The target was the type VI secretion system baseplate subunit TssE, from Gammaproteobacteria.

Target sequence: MKERLLKRFSRWEEASHAAFEESDSNALMESIRDDLEKIYNTKRGTVLIDEDFGLPDFSYMLNGYSAPDVGLILQQLLLQTKKYEPRLDTLQVKYIEQNKFPGKLQFQLSARIKIIERELPFNVNAFLSDDGSVSLTAY

Starting minibinder: SETEEFIKLYKNSIKLAEEGIEVAEERLKEGEIDKETFEKLKAAREKLIKMYERTIERLEKELQ

In silico complex, binder last:
């Protein structure tokens, strides 16, 4: 949404104080995270005018993910993010093998948020649950 | 180019989907999954492969 982005640039012009810049950075990161959650929780095929939007249904094989299956999920996170979140640059996605969260697959996304003449870090965990839902938390 | 980068990502997704079907075939043969589970996985992967093949074809025409 262009209006949201323009408000952030205006805020930078009015106040070049470190506290304002940190608050704006957090708001921007949260905006991107919210948008990604919407993308990752949209099932492929439900947006009729864009057949590529959203994630395929991965819930059909919960206890038997193979290495290629995990790789495929990782590729879809990469594809969807690169295509539908242009504010991110230098995106990297890693699979985290630790089973700290039973019943979930964990992927770490790291990138840079593109702002005019500046770049900010973007680091989130994507947790894929058994029902195919995805949740994002900052790290 | 960005288009070439996307083509590479779609091709890699096809490769991974094909490999996933191969692993599932082995699991079916070994009795680790039943036929119903295998057919669902295969169908989902084949649908994705077909969609990406169409997307790659369109993108390759754009490079000409």
């Amino acid at each position: 949404m262009k209006e949201r982005l323009l408000k952030r640039f205006s805020r930078w012009e009015e106040a070049s104080h470190a506290a304002f810049e940190e608050s704006d950075s957090n708001a921007l990161m949260e905006s991107i995270r919210d948008d990604l959650e919407k993308i990752y929780n949209t099932k492929r095929g439900t947006v009729l005018i864009d057949e590529d939007f959203g994630l395929p249904d991965f819930s059909y094989m919960l206890n038997g993910y193979s290495a290629p299956d995990v790789g495929l999920i990782l590729q879809q996170l990469l594809l969807q993010t690169k295509k539908y979140e242009p504010r991110l640059d230098t995106l990297q996605v890693k699979y985290i093998e630790q089973n700290k969260f039973p019943g979930k697959l964990q992927f770490q996304l790291s990138a840079r948020i593109k702002i005019i003449e500046r770049e900010l870090p973007f680091n989130v965990n994507a947790f894929l649950s058994d029902d195919g839902s995805v949740s994002l938390t900052a790290y | 180019s960005e288009t070439e980068e996307f083509i590479k990502l779609y091709k890699n997704s096809i490769k991974l989907a094909e490999e996933g079907i191969e692993v599932a075939e082995e699991r079916l043969k070994e009795g680790e999954i039943d036929k119903e589970t295998f057919e669902k996985l295969k169908a989902a992967r084949e649908k994705l492969i077909k969609m990406y093949e169409r997307t790659i074809e369109r993108l390759e025409k754009e490079l000409q």

All structures and binding effects here were computed, and only experiments could confirm them.

## Step 1: positions 19 and 45

The binder received E to I at position 19 and R to A at position 45. E19 had rested against the target's P68, while R45 had contacted L72 and formed a salt bridge with D69. The pair was predicted to be strongly deleterious. No reliable binding pose emerged. Losing the charge pair may have contributed, but the two effects were not separated.

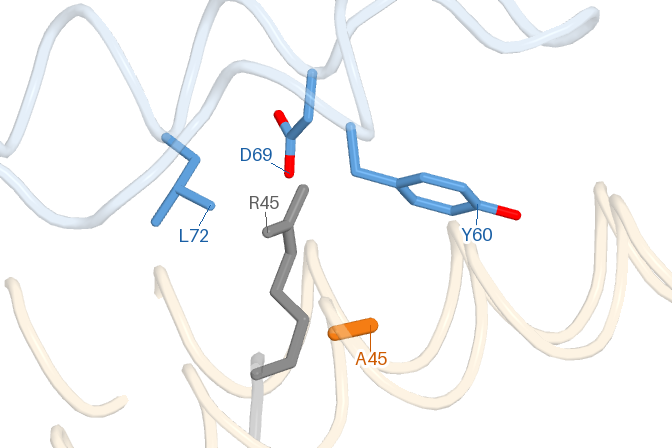
R to A at position 45 near Y60, D69 and L72, with the old side chain gray, the new one orange and target residues blue. Here and below, any dashes link polar atoms that lie close in one sampled model; the discussion ignores those that don't recur across predictions.

## Step 2: position 19

E to I at position 19, beside the target's P68, was next made alone. It was inferior by the score, though less severely, suggesting that removing R45 had added harm. I19 still touched P68, but the binder's L9 and V23 each lost a contact. Isoleucine, branched close to the backbone, may have suited this helix poorly.

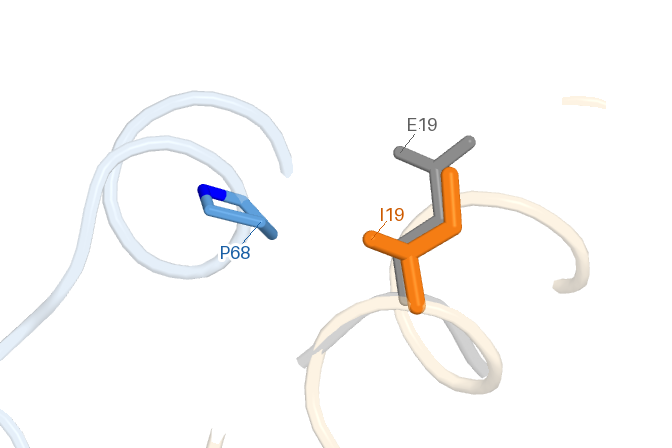
E to I at position 19, with the target's P68.

## Step 3: positions 9 and 19

L to R at position 9 accompanied E to I at position 19, the P68 contact. L9 had lain against the target's L79 and K82, with a backbone hydrogen bond to Q75. The variant was far inferior by the score and had no dependable pose. Arginine probably compounded the damage by bringing positive charge to a nonpolar patch beside K82.

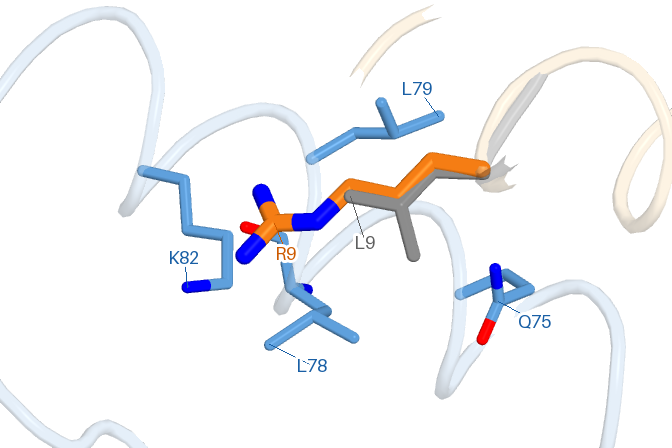
L to R at position 9, overlaid on the earlier design's pose, with the target's Q75, L78, L79 and K82.

## Step 4: position 13

S to F at position 13 replaced a small residue hydrogen-bonded to the target's Q76. This was predicted to be deleterious. The ring reached L72, Q75, Q76 and L79, but the serine's bond vanished, as did contacts made by the binder's F6 and L9. In this setting, the added bulk may have displaced its neighbors.

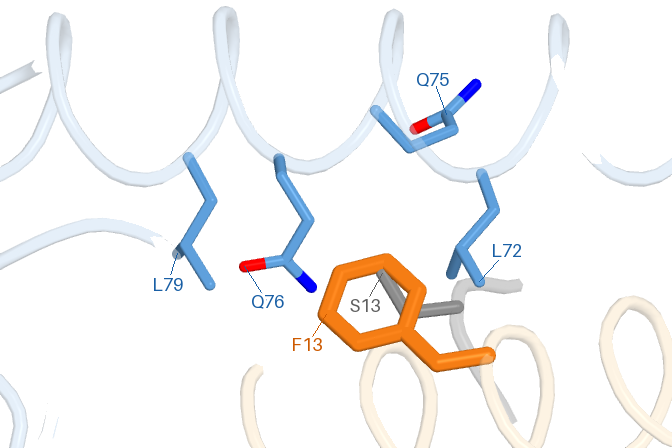
S to F at position 13, with the target's L72, Q75, Q76 and L79.

## Step 5: positions 6 and 33

F to Y at position 6 came with I to T at position 33. F6 had touched the target's L79, K82 and K83, whereas I33, in the binder's loop, had no lasting contact. Together they were predicted to be neutral. Y6 kept those partners and hydrogen-bonded to the backbone of both lysines, perhaps gaining little over bonds to water. T33 stayed off the interface.

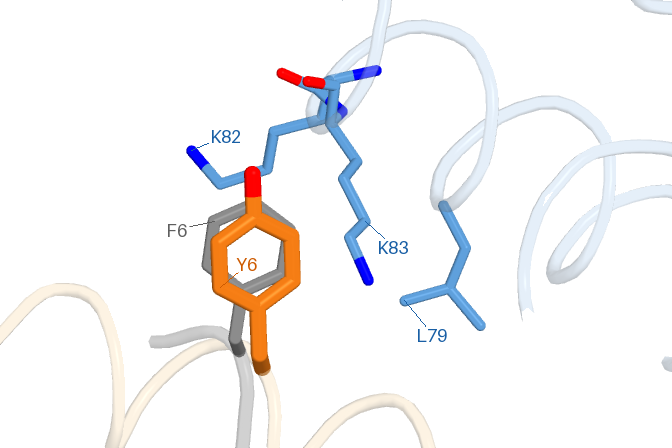
F to Y at position 6, with the target's L79, K82 and K83.

## Step 6: position 9

L to M at position 9 altered the residue touching the target's Q75, L79 and K82. The substitution was predicted to be beneficial, giving a new best design so far. M9 preserved these contacts and added L78, probably because its flexible, unbranched chain reached further across the nonpolar patch. On the binder's second helix, Y52 and T55 gained contacts with the target's R44.

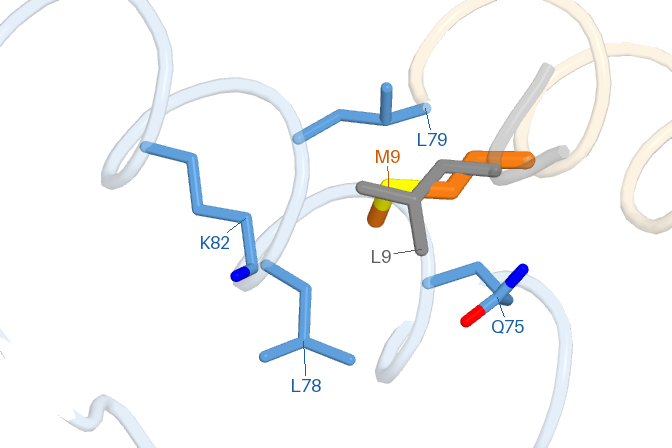
L to M at position 9, with the target's Q75, L78, L79 and K82.

## Step 7: positions 9 and 13

M to F at position 9 was combined with S to F at position 13. M9 had engaged the target's Q75, L78, L79 and K82, and S13 had bonded to Q76. The result was predicted to be neutral, and M9 and S13 were retained. F9 kept only L78 and L79, while F13 spanned L72, Q75, Q76 and L79. New packing may have offset the lost hydrogen bonds, so the cost of F13 apparently depended on its surroundings.

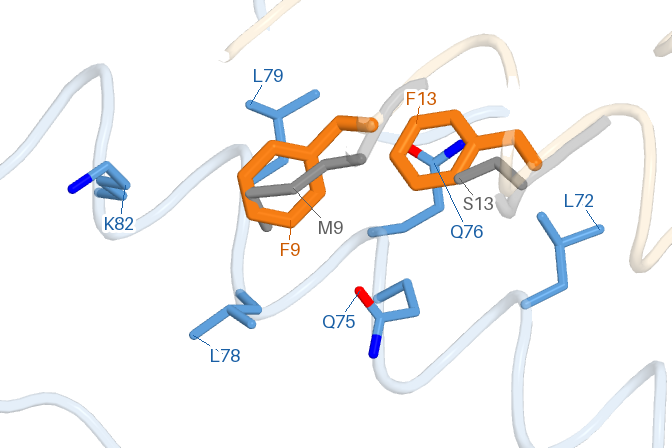
M to F at position 9 and S to F at position 13, with the target's L72, Q75, Q76, L78, L79 and K82.

## Step 8: position 27

R to I at position 27 replaced an arginine hydrogen-bonded to the backbone of the target's G64. By the score, this was far inferior. With no trustworthy pose, the cause was uncertain, although branching near the backbone may again have disturbed the binder's first helix.

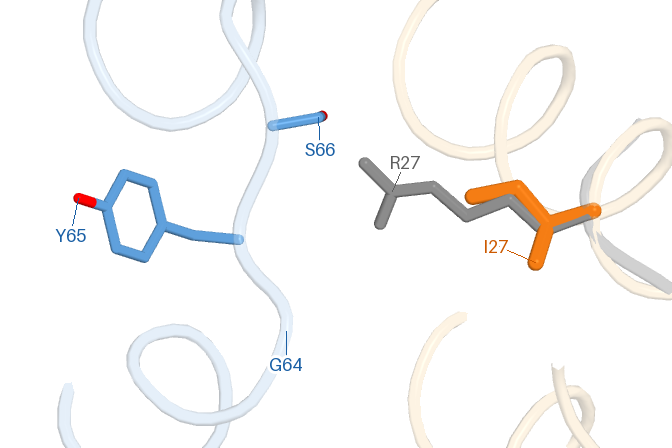
R to I at position 27, overlaid on the earlier design's pose, with the target's G64, Y65 and S66.

## Step 9: positions 10 and 52

Y to E at position 10 was paired with Y to F at position 52. Y10 had touched the target's L79, and Y52 had lain against R44 and Q76, hydrogen-bonding to the latter. The variant was superior by the score and became the best design so far. E10 kept L79, formed a salt bridge with R44 and bonded to Q76. F52 added P56 and L72 to its packing partners, plausibly settling better without a hydroxyl. This step alone could not divide the credit.

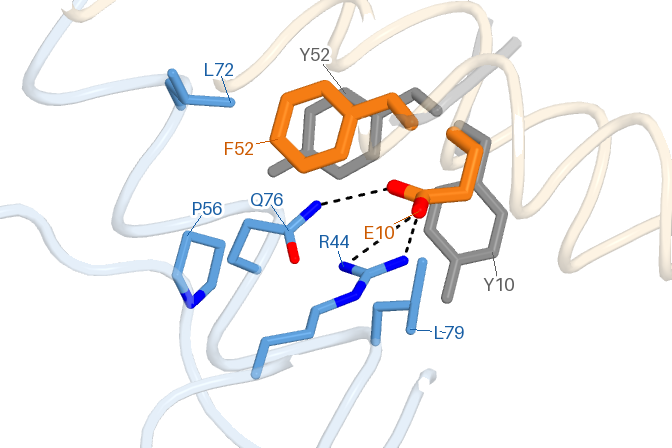
Y to E at position 10 and Y to F at position 52, with the target's R44, P56, L72, Q76 and L79.

## Step 10: position 52

F to L at position 52 shrank the side chain lying against the target's R44, P56, L72 and Q76. The change was predicted to be neutral and was not kept. L52 only grazed R44 and Q76, but the binder's L48 picked up L72, perhaps compensating. An aromatic ring seemed dispensable here.

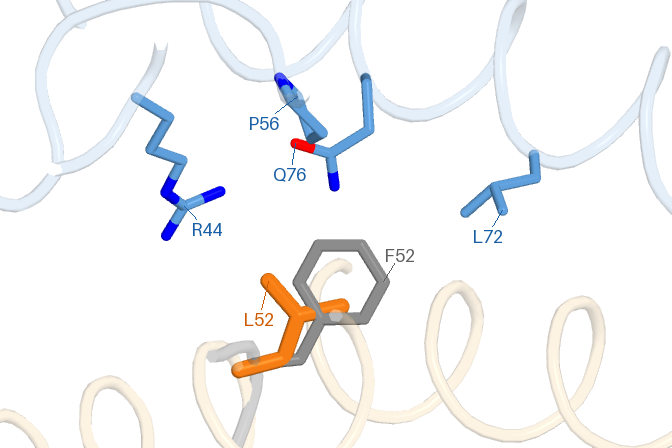
F to L at position 52, with the target's R44, P56, L72 and Q76.

## Step 11: position 10

E to Y at position 10 reversed the substitution that had linked the target's R44, Q76 and L79. Its effect was predicted to be neutral, and E10 stayed. Y10 touched L79 and R44 and hydrogen-bonded to the arginine, apparently standing in for the salt bridge. Since this variant retained F52, that residue was probably enough for the gain in step 9.

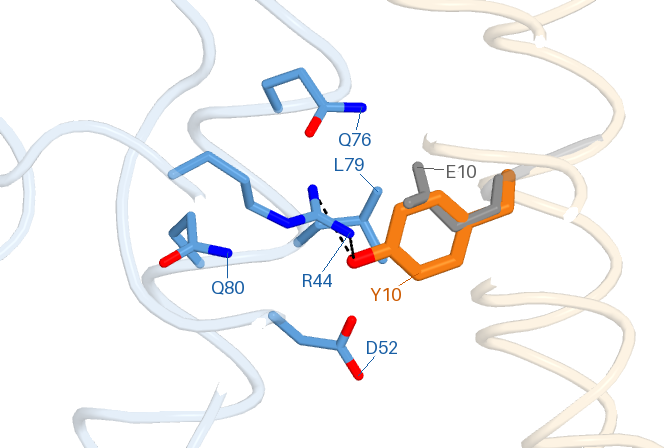
E to Y at position 10, with the target's R44, D52, Q76, L79 and Q80.

## Step 12: position 41

L to Q at position 41 changed a residue that only brushed the target's Y60 and G64. The score was essentially unchanged. Q41 just reached G64, and the binder's A44, R45 and L48 gained contacts with Y60. Such a peripheral site probably had little preference between polar and nonpolar groups.

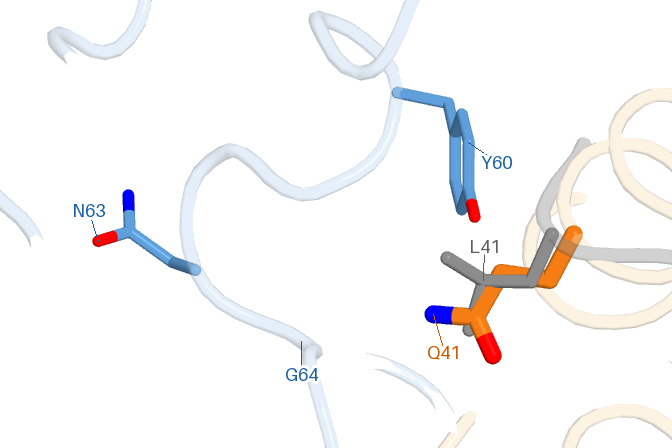
L to Q at position 41, with the target's Y60, N63 and G64.

## Step 13: position 13

S to Q at position 13 lengthened the side chain bonded to the target's Q76. This proved inferior by the score. Q13 kept that bond and touched Q75, but the binder's M9 lost its hold on Q75 and E10 lost its bond to Q76. The longer chain seemed to compete with its neighbors.

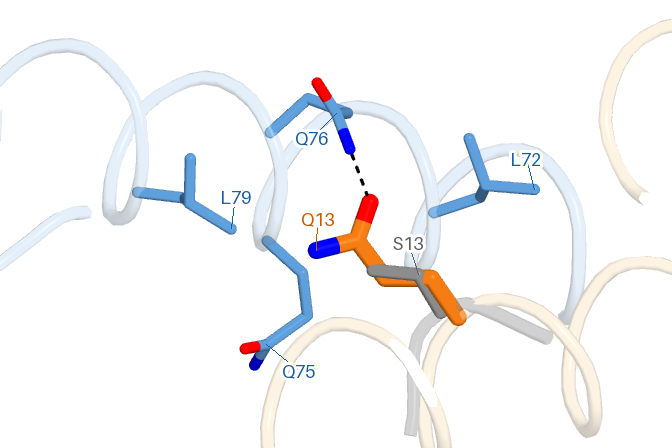
S to Q at position 13, with the target's L72, Q75, Q76 and L79.

## Step 14: position 17

A to W at position 17 enlarged a residue that had scarcely met the target's L72. The substitution was predicted to be deleterious. W17 reached F58, M61 and L72, while the binder's L48 lost F58. The large ring may have crowded the interface despite its matching nonpolar character.

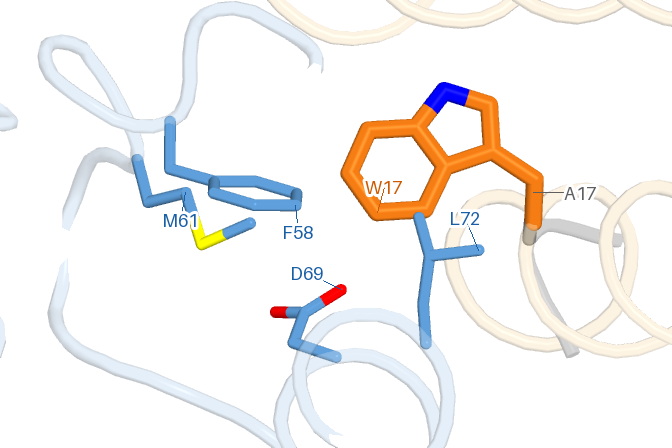
A to W at position 17, with the target's F58, M61, D69 and L72.

## Step 15: position 58

R to E at position 58 reversed a charge that had formed salt bridges with the target's E51 and D52. The reversal was predicted to be neutral. E58 lost both bridges and sat near the similarly charged D52. The contacts did not explain this tolerance, though water may have screened the charges.

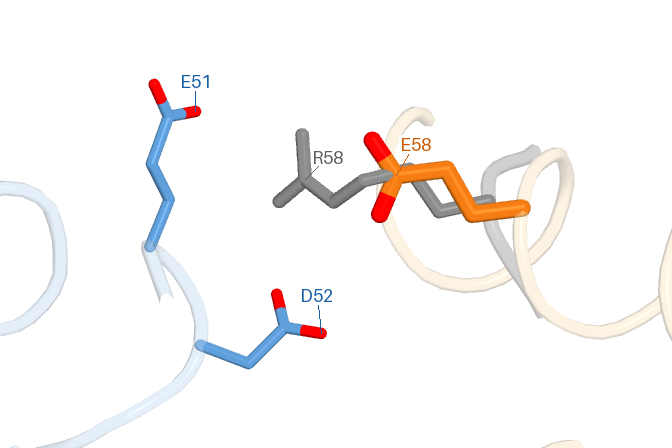
R to E at position 58, with the target's E51 and D52.

## Step 16: positions 10 and 41

E to Y at position 10 was joined by L to Q at position 41. E10 had engaged the target's R44, Q76 and L79, and L41 had skimmed Y60 and G64. Like each substitution alone, the pair was predicted to be neutral. Y10 again bonded to R44 and Q41 remained marginal, suggesting that the sites acted independently.

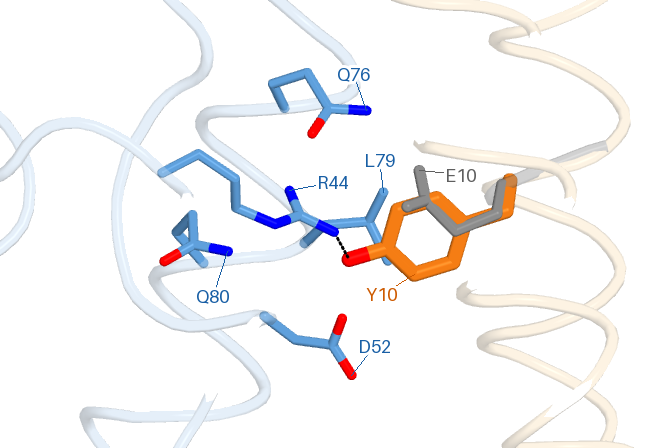
E to Y at position 10, with the target's R44, D52, Q76, L79 and Q80.

## Step 17: positions 19 and 27

E to L at position 19 came with R to L at position 27. E19 had touched the target's P68, and R27 was by then bonded to the backbone of Y65. The variant was neither superior nor inferior by the score. L19 kept P68, while L27 made no persistent contact, so the arginine's bond appeared expendable. Leucine favors helices more than isoleucine does, which may explain the contrast with earlier steps, although the surrounding sequence also differed.

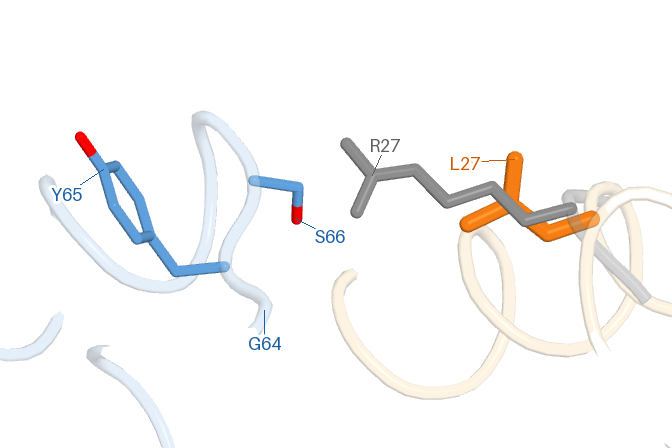
R to L at position 27, with the target's G64, Y65 and S66.

## Step 18: positions 48 and 54

L to Y at position 48 was made with R to F at position 54. L48 had rested on the target's P56 and F58, while R54 no longer had a regular partner. The combination was predicted to be neutral and was not adopted. Y48 added M61 and D57, bonding to the latter's backbone, and F54 stayed clear of the target. Contacts lost by the binder's M9, R27 and F52 may have cancelled any gain.

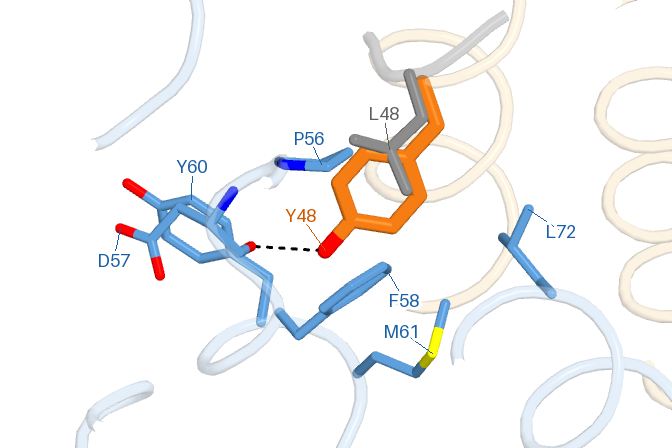
L to Y at position 48, with the target's P56, D57, F58, Y60 and M61.

## What the predictions favored

The best design overall came from step 9, carrying L to M at position 9, Y to E at position 10 and Y to F at position 52. It was far superior to the start by the score, with a confidently predicted interface.

Final minibinder: SETEEFIKMEKNSIKLAEEGIEVAEERLKEGEIDKETFEKLKAAREKLIKMFERTIERLEKELQ

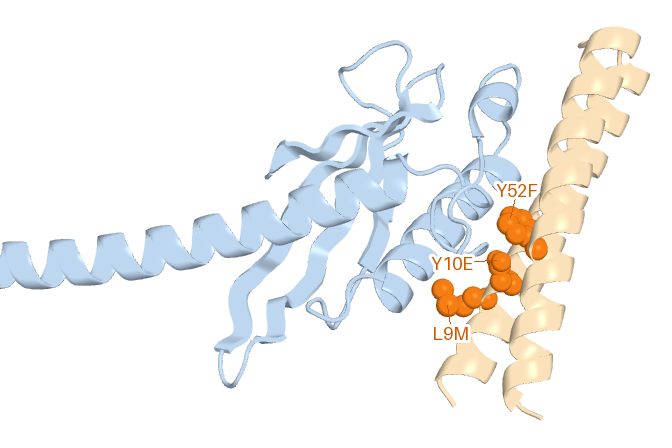
The final complex, with the target pale blue, the binder pale orange and side chains that differ from the start as orange spheres.

The predictions favored a flexible nonpolar residue at binder position 9, with methionine covering the target's L78 and L79. They favored phenylalanine or leucine at position 52, near the target's R44 and Q76, and accepted glutamate or tyrosine at position 10 to engage R44. Small residues were the safer choice at positions 13 and 17.

The binder's F6, L16, V23, L48 and M51 supplied further packing, though most were tested little or not at all. Its R45, paired with the target's D69, seemed worth keeping, whereas positions 41 and 58 were tolerant. The predictions argued against isoleucine at positions 19 and 27, probably against arginine at position 9, and against bulk that gained contacts at the expense of neighboring ones.